Side-chain swaps in a minibinder for Campylobacter beta-lactamase

The starting design is a 64-residue minibinder with three helices, modelled with its first and third helices lying against a beta-lactamase from Campylobacter. All structures and binding outcomes here are computed estimates, and none has been measured.

Target sequence: MRKFIFFALIATSLLGFDIDDFDKGINELNNGNLQKAYDIFSAGCEAKDELSCEELGLMYINGEVSEQMDTSLQKRSNIDIGVEFVMKSCDLGYLNACSDIVDLKKDIGDKLAPGVYENALTRYDELAAEYKDSGDQNATQAPAKNE

Starting design: QKEVYSMPALVALSEVGKARRNPDGSDEEVEAVAVEAKKIAAASIDTEEMKQKMINLMYTVAKR

Here is the predicted structure of the unmutated complex.
Amino acid sequence: MRKFIFFALIATSLLGFDIDDFDKGINELNNGNLQKAYDIFSAGCEAKDELSCEELGLMYINGEVSEQMDTSLQKRSNIDIGVEFVMKSCDLGYLNACSDIVDLKKDIGDKLAPGVYENALTRYDELAAEYKDSGDQNATQAPAKNE
Amino acid sequence: QKEVYSMPALVALSEVGKARRNPDGSDEEVEAVAVEAKKIAAASIDTEEMKQKMINLMYTVAKR
Repeated sequence: MRKFIFFALIATSLLGFDIDDFDKGINELNNGNLQKAYDIFSAGCEAKDELSCEELGLMYINGEVSEQMDTSLQKRSNIDIGVEFVMKSCDLGYLNACSDIVDLKKDIGDKLAPGVYENALTRYDELAAEYKDSGDQNATQAPAKNE
Repeated sequence: QKEVYSMPALVALSEVGKARRNPDGSDEEVEAVAVEAKKIAAASIDTEEMKQKMINLMYTVAKR
């Protein structure tokens, strides 16, 4: 009996976020409904949707998350939190998010935490190598995963 | 893991998002990028259901 309950909770955490949910998040963002967009992208990133992690991170970086939406901003930099989420997107295999970090380094220099730029470059190179192994060379610098 | 996010479509989607976020960009420029992105998605995604979802997403991203 106890094992069924535990198993059901794990399975529930792996379901329920798809491209239609992400699309809804973008619609809320477009309509200026920042809290709703934040909630959707937070749920998506928690479910390991790499597109949601990038958008959530960019919301922080762009100042679209208020202290009311995330009280940790009372003590933590919006840039630091945003970078954590963009790097999560990069780690999950979204090459554009890795490029976002590379581009951000140009803008903020040493305000980017130590090691983050190098990690983004390493992940970028790994993903780019997967692209070459697929034989597709049409991508600029951000090939998709081959899986 | 899913082929729904073909590499060319993901790159194209990211270009739409960048155009949307460009404060110096015009609606015409965003629309031009979105038109190209939809053509790329149509050419690179085999599953009709996912092609339509990605094209709709590109429209939503461009609508800003």

On binder helix 3, Lys53, Leu57, Thr60 and Val61 follow the target helix that runs from Ile19 to Asn30. On helix 1, Met7 meets target Tyr131, Leu10 and Leu13 rest on target Leu51, and Ser14 hydrogen-bonds to target Asn96. Binder Arg20 and Arg21 form salt bridges with target Glu55. Below, residues belong to the binder unless marked as the target's.

1. Glu31 to Gln, Val35 to Glu and Ile45 to Lys: keep or toss? Keep; predicted binding improves greatly, and this candidate becomes the best design so far. Positions 31 and 35 stay off the interface, while Lys45 reaches from its loop to target Asp136, where Ile45 had no lasting contact. Arg20 also gains a hydrogen bond to target Asn30, and Tyr5 leaves target Leu51. A positive side chain plausibly suits the aspartate, but no single swap can take the credit.

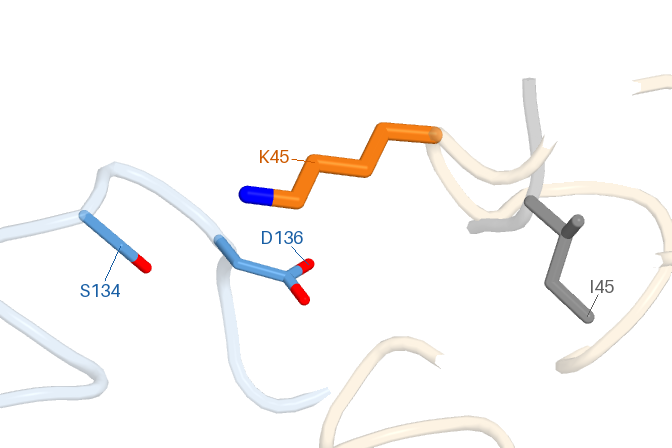
Ile45 to Lys, with the old side chain gray, the new one orange, and target Ser134 and Asp136 blue. Only one of the repeated predictions is pictured each time, with dashes for its possible hydrogen bonds; the discussion ignores those that don't recur across predictions.

2. Would Gly25 to Val bind better or worse than the best design so far? Far worse, by prediction. Gly25 sits in a loop with no stable target contact, yet the candidate cannot be placed reliably on the target. Contacts do not explain this; the loop may need a backbone shape that glycine allows and valine resists.

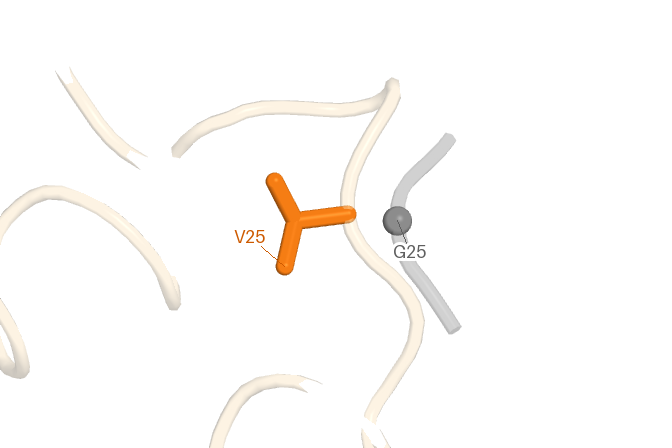
Gly25 to Val, with no target residue near enough to draw.

3. With Met50 to Gln, is binding stronger or weaker? Stronger in the model, so the swap carries forward. Neither side chain at this helix 3 position holds a contact with the target. Polar glutamine may suit the local surroundings better, but the interface offers no explanation.

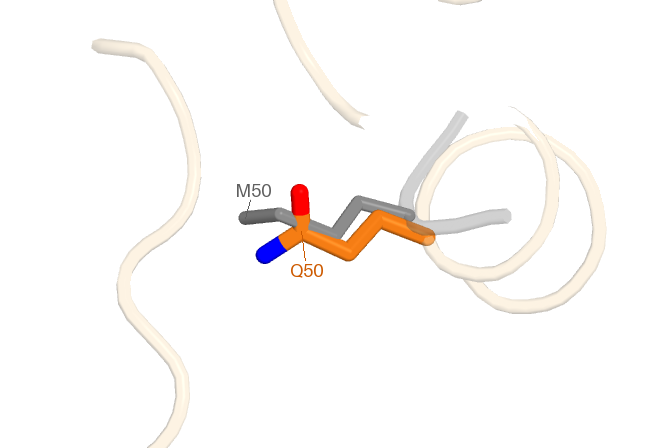
Met50 to Gln, with no target residue in drawing range.

4. How does Met7 to Tyr compare with the best design so far? It is predicted to bind about equally, and Met7 stays. Methionine lies against target Leu95 and Tyr131. Tyrosine keeps the latter contact and trades the former for a backbone hydrogen bond with target Asp136, while Asn56 gains a hydrogen bond to target Asp23. The gains and the loss may simply cancel.

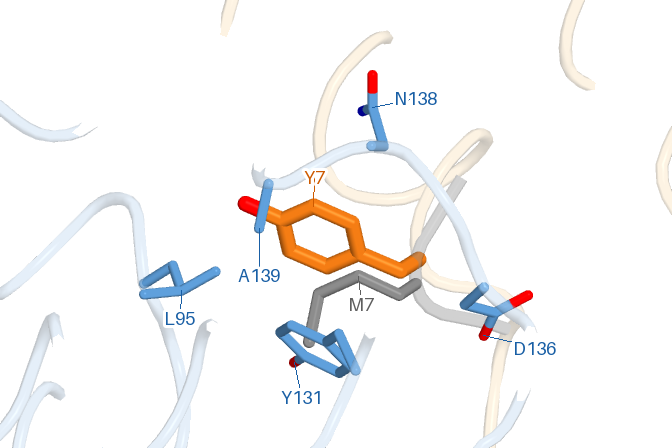
Met7 to Tyr beside target Leu95, Tyr131 and Asp136.

5. Is Leu57 to Met one to keep or toss? Toss; computed binding worsens sharply. Leu57 nestles against target Ile19, Phe22 and Asp23, whereas the methionine candidate finds no dependable binding position. Both side chains are hydrophobic, so this patch seems to prefer leucine's branched shape to a longer, more flexible chain.

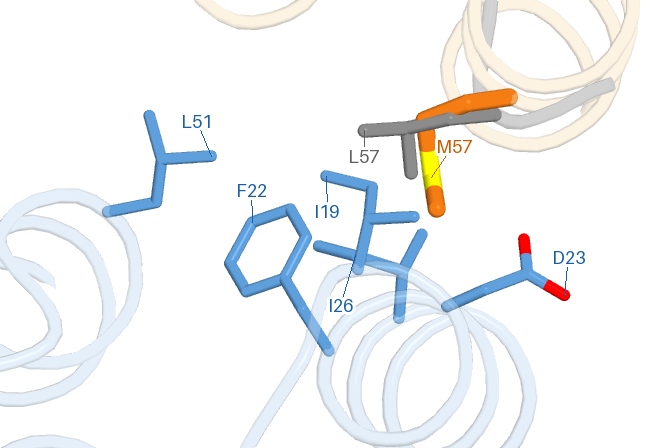
Leu57 to Met among target Ile19, Phe22, Asp23, Ile26 and Leu51.

6. Would Tyr5 to Phe with Leu57 to Gly bind better or worse? The prediction is much worse, with no trustworthy arrangement of the complex. Tyr5, a loop residue touching target Ile19, loses only its hydroxyl. Position 57 loses its whole side chain, and glycine also tends to loosen helices. That makes it the likelier cause, although the swaps are not separated.

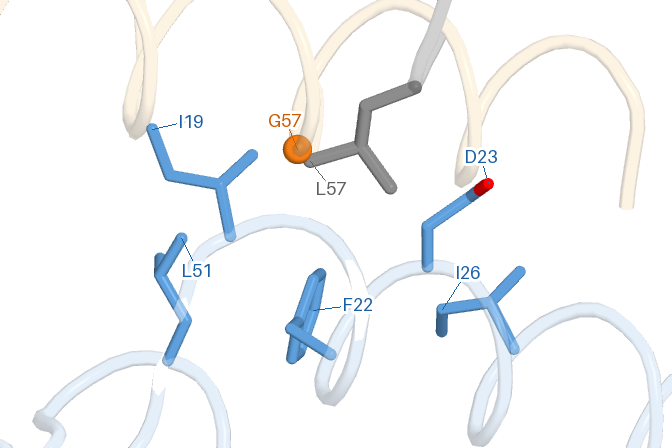
Leu57 to Gly, facing target Ile19, Phe22 and Asp23.

7. Which word fits binding after Arg64 to Ser, stronger or weaker? Weaker, by a wide predicted margin. The terminal arginine only grazes target Asn30, and serine makes no lasting contact. Arg20 loses its hydrogen bond to that asparagine, while Lys63 gains a backbone one. These changes seem small for such a loss, so arginine's positive charge may matter against this acid-rich target.

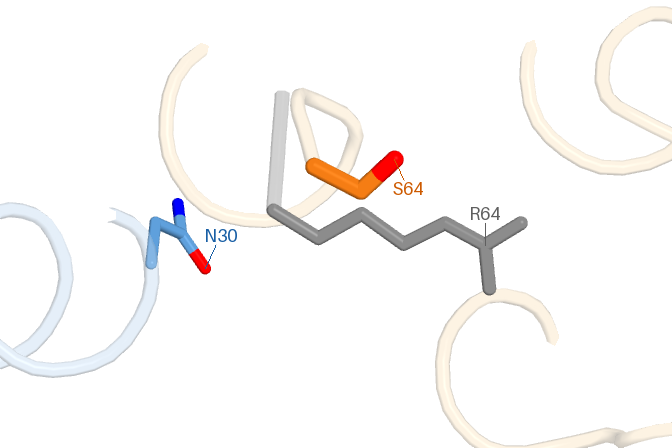
Arg64 to Ser near target Asn30.

8. How does binding with Thr60 to Asn compare with the best design so far? It is modelled as far weaker. Thr60, on helix 3, fits against target Asp23, Ile26 and Asn27 and hydrogen-bonds to target Asp23 and, through the backbone, Asn30. Asparagine keeps those bonds and adds another to target Asn27, but the packing disappears and the binder shifts. Extra hydrogen bonding apparently cannot replace the close fit of threonine's branched side chain.

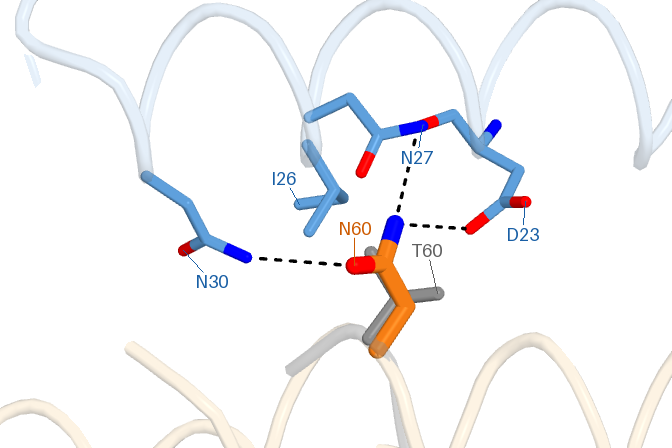
Thr60 to Asn beside target Asp23, Ile26, Asn27 and Asn30.

9. Pro8 to Ile and Arg64 to Gln: keep or toss? Toss; expected binding falls steeply, and the binder's placement becomes uncertain. Before the swaps, Pro8 leans on target Tyr131 from early in helix 1, and Arg64 brushes target Asn30. Losing proline's rigidity, arginine's charge or both could be responsible.

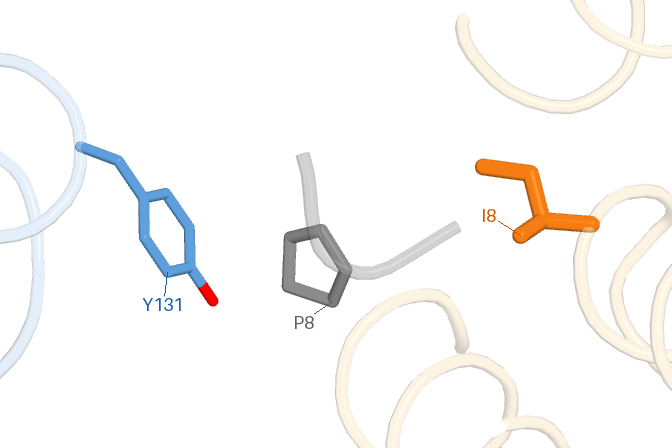
Pro8 to Ile near target Tyr131, with the candidate overlaid on the earlier design's pose.

10. Would Ser14 to Asp plus Arg64 to Tyr bind better or worse? Far worse in the calculation, which settles on no convincing complex. Ser14 sits against target Asn96, near the target's acidic Glu54 and Asp100, so an aspartate could be repelled. Replacing Arg64 can be costly by itself, however, which leaves the blame unresolved.

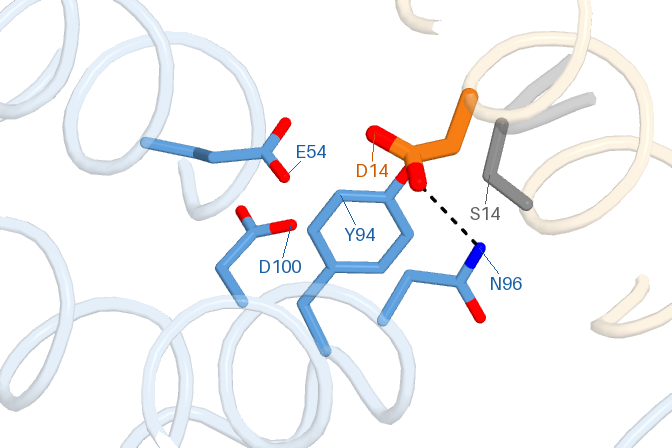
Ser14 to Asp among target Glu54, Tyr94, Asn96 and Asp100.

11. Do Lys18 to Ile and Arg64 to His make binding stronger or weaker? Much weaker, as modelled. Position 18 on helix 1 still just skims target Asn96, as position 64 does target Asn30, but Arg21 comes away from target Leu58. The contacts explain little. Since histidine is mostly neutral, both swaps remove positive charge, which may reduce attraction to the target.

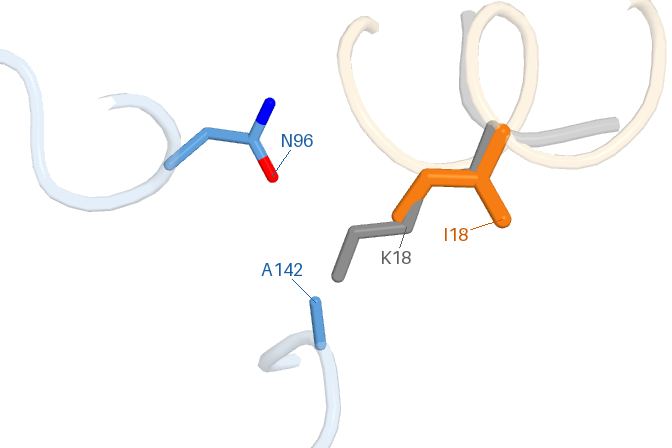
Lys18 to Ile near target Asn96 and Ala142.

12. How does a candidate with Lys2 to Tyr, Arg21 to Leu and Leu57 to Asn bind by comparison? Far more weakly, the model predicts, and without a reliable position. The swaps remove the charge behind Lys2's salt bridge to target Glu50, shorten the side chain resting on target Leu58, and put a polar amide where leucine met target Ile19 and Phe22. Any of these could contribute.

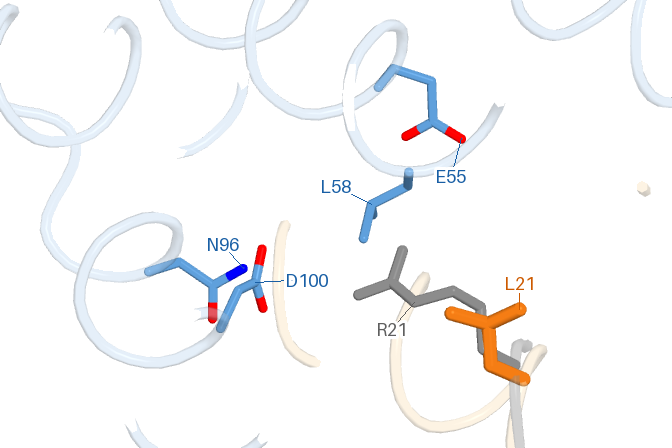
Arg21 to Leu near target Glu55 and Leu58, with the candidate overlaid on the earlier design's pose.

13. Arg21 to Ile, Thr60 to Arg and Lys63 to Leu: keep or toss? Toss; predicted binding is far poorer, and no clear docking emerges. Arg21 had rested on target Leu58, while Lys63 only brushed target Asn27 and Asn30. A bulky arginine may crowd threonine's snug site on the target helix, though this candidate cannot isolate that effect.

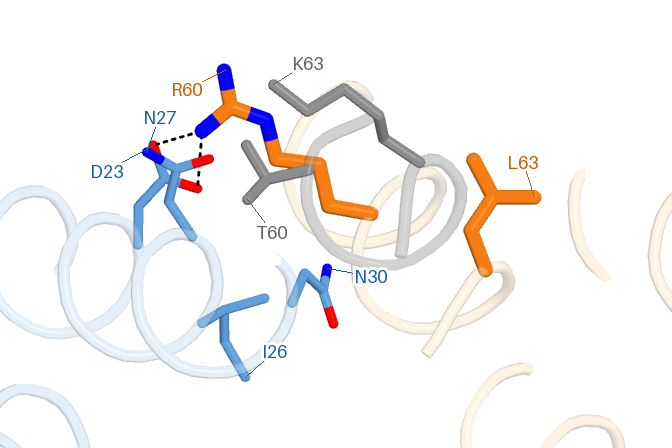
Thr60 to Arg and Lys63 to Leu along target Asp23, Ile26, Asn27 and Asn30.

14. Would Met7 to Phe with Arg64 to Gln bind better or worse? Worse, according to the prediction. Phenylalanine preserves methionine's contacts with target Leu95 and Tyr131, and glutamine still grazes target Asn30. Leu10 even gains packing against target Leu51, and Lys18 a hydrogen bond to target Asn96. The contacts therefore do not account for the decline; the missing charge at position 64 might.

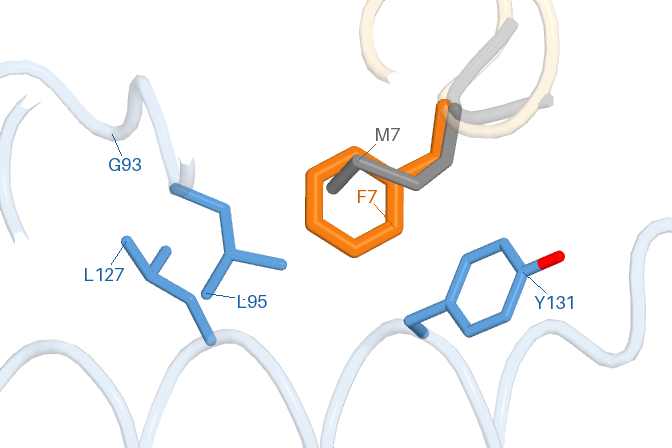
Met7 to Phe beside target Leu95, Leu127 and Tyr131.

15. With Ser14 to Gly and Tyr59 to Asp, is binding stronger or weaker? Stronger by prediction, and both swaps join the best design so far. Ser14's contact with target Asn96 gives way to backbone hydrogen bonds from Gly14 and Leu10 to target Tyr94. Removing the side chain may let helix 1 settle closer. Position 59 on helix 3 holds no target contact before or after, but it could still contribute.

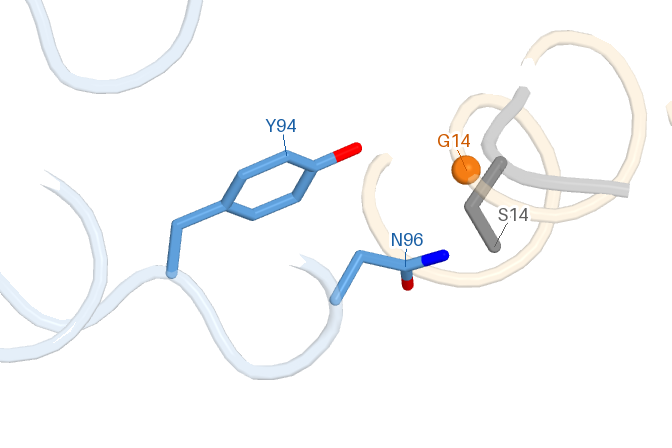
Ser14 to Gly beside target Tyr94 and Asn96.

16. How does Pro8 to Leu compare with the best design so far? Its computed binding is about the same, so Pro8 stays. Proline touches target Tyr131 and Asp136, whereas leucine reaches target Gln137. One contact appears to substitute for the others without a net benefit.

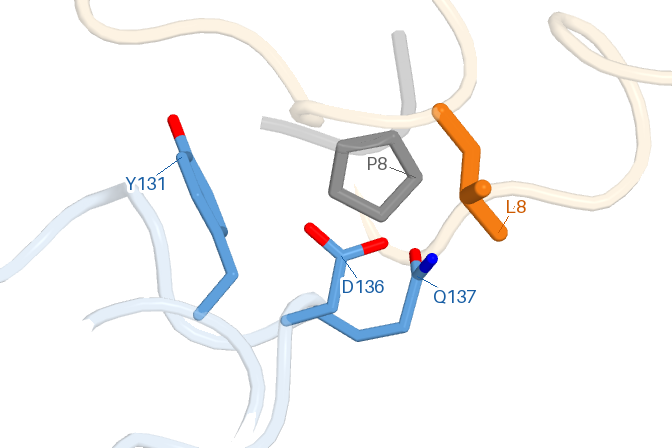
Pro8 to Leu near target Tyr131, Asp136 and Gln137.

17. Lys2 to Glu and Lys53 to Ile: keep or toss? Toss; modelled binding drops greatly, and the binder sits differently. The lysines had formed salt bridges with target Glu50 and Asp20, respectively. Now Glu2 lies against target Arg76, close to the like charge of target Asp80, and Ile53 meets target Ile108 and Lys111. The original charge pairs probably help orient the binder, though their separate roles are untested.

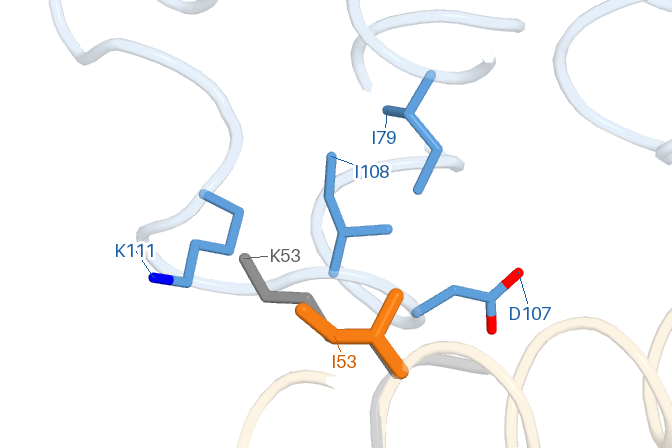
Lys53 to Ile near target Ile108 and Lys111, with the old binder overlaid on the new pose.

The best design overall is candidate 15, which is predicted to bind far better than the start, with a confidently modelled interface. It carries Glu31 to Gln, Val35 to Glu, Ile45 to Lys, Met50 to Gln, Ser14 to Gly and Tyr59 to Asp.

Final design: QKEVYSMPALVALGEVGKARRNPDGSDEEVQAVAEEAKKIAAASKDTEEQKQKMINLMDTVAKR

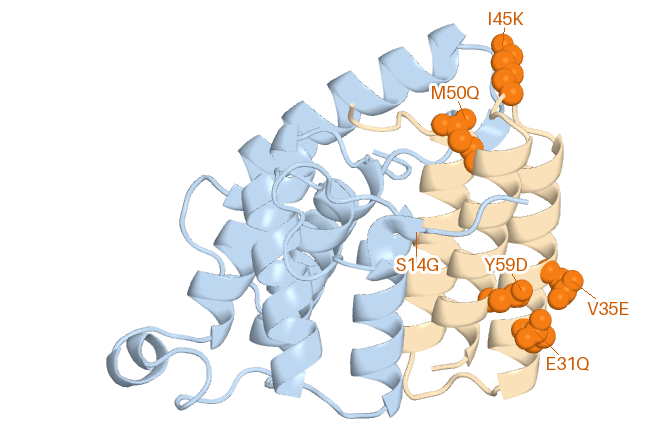
The whole final complex, with the target pale blue, the binder pale orange and the side chains that differ from the start as orange spheres.

The predictions favor a close fit between binder helix 3 and the target helix bearing Ile19, Phe22, Asp23 and Ile26. That means branched, hydrophobic leucine at 57 and threonine at 60, which both packs and hydrogen-bonds, supported by Met54 and Val61. On helix 1, they favor Leu13 against target Leu51 and glycine at 14 beside target Tyr94, at least when paired with Asp59. Positions 7 and 8, near target Tyr131, are more forgiving and accept tyrosine and leucine, respectively.

Around this core, the predictions favor positive side chains: Lys2 for target Glu50, Arg21 for target Glu55 and Glu64, Lys53 for target Asp20, and Arg20 and Arg64 near target Asn30. They argue against stripping away these charges, reshaping positions 57 or 60, or putting valine in place of the loop's Gly25. They also prefer glutamine to methionine at 50, so positions without direct target contact deserve attention too.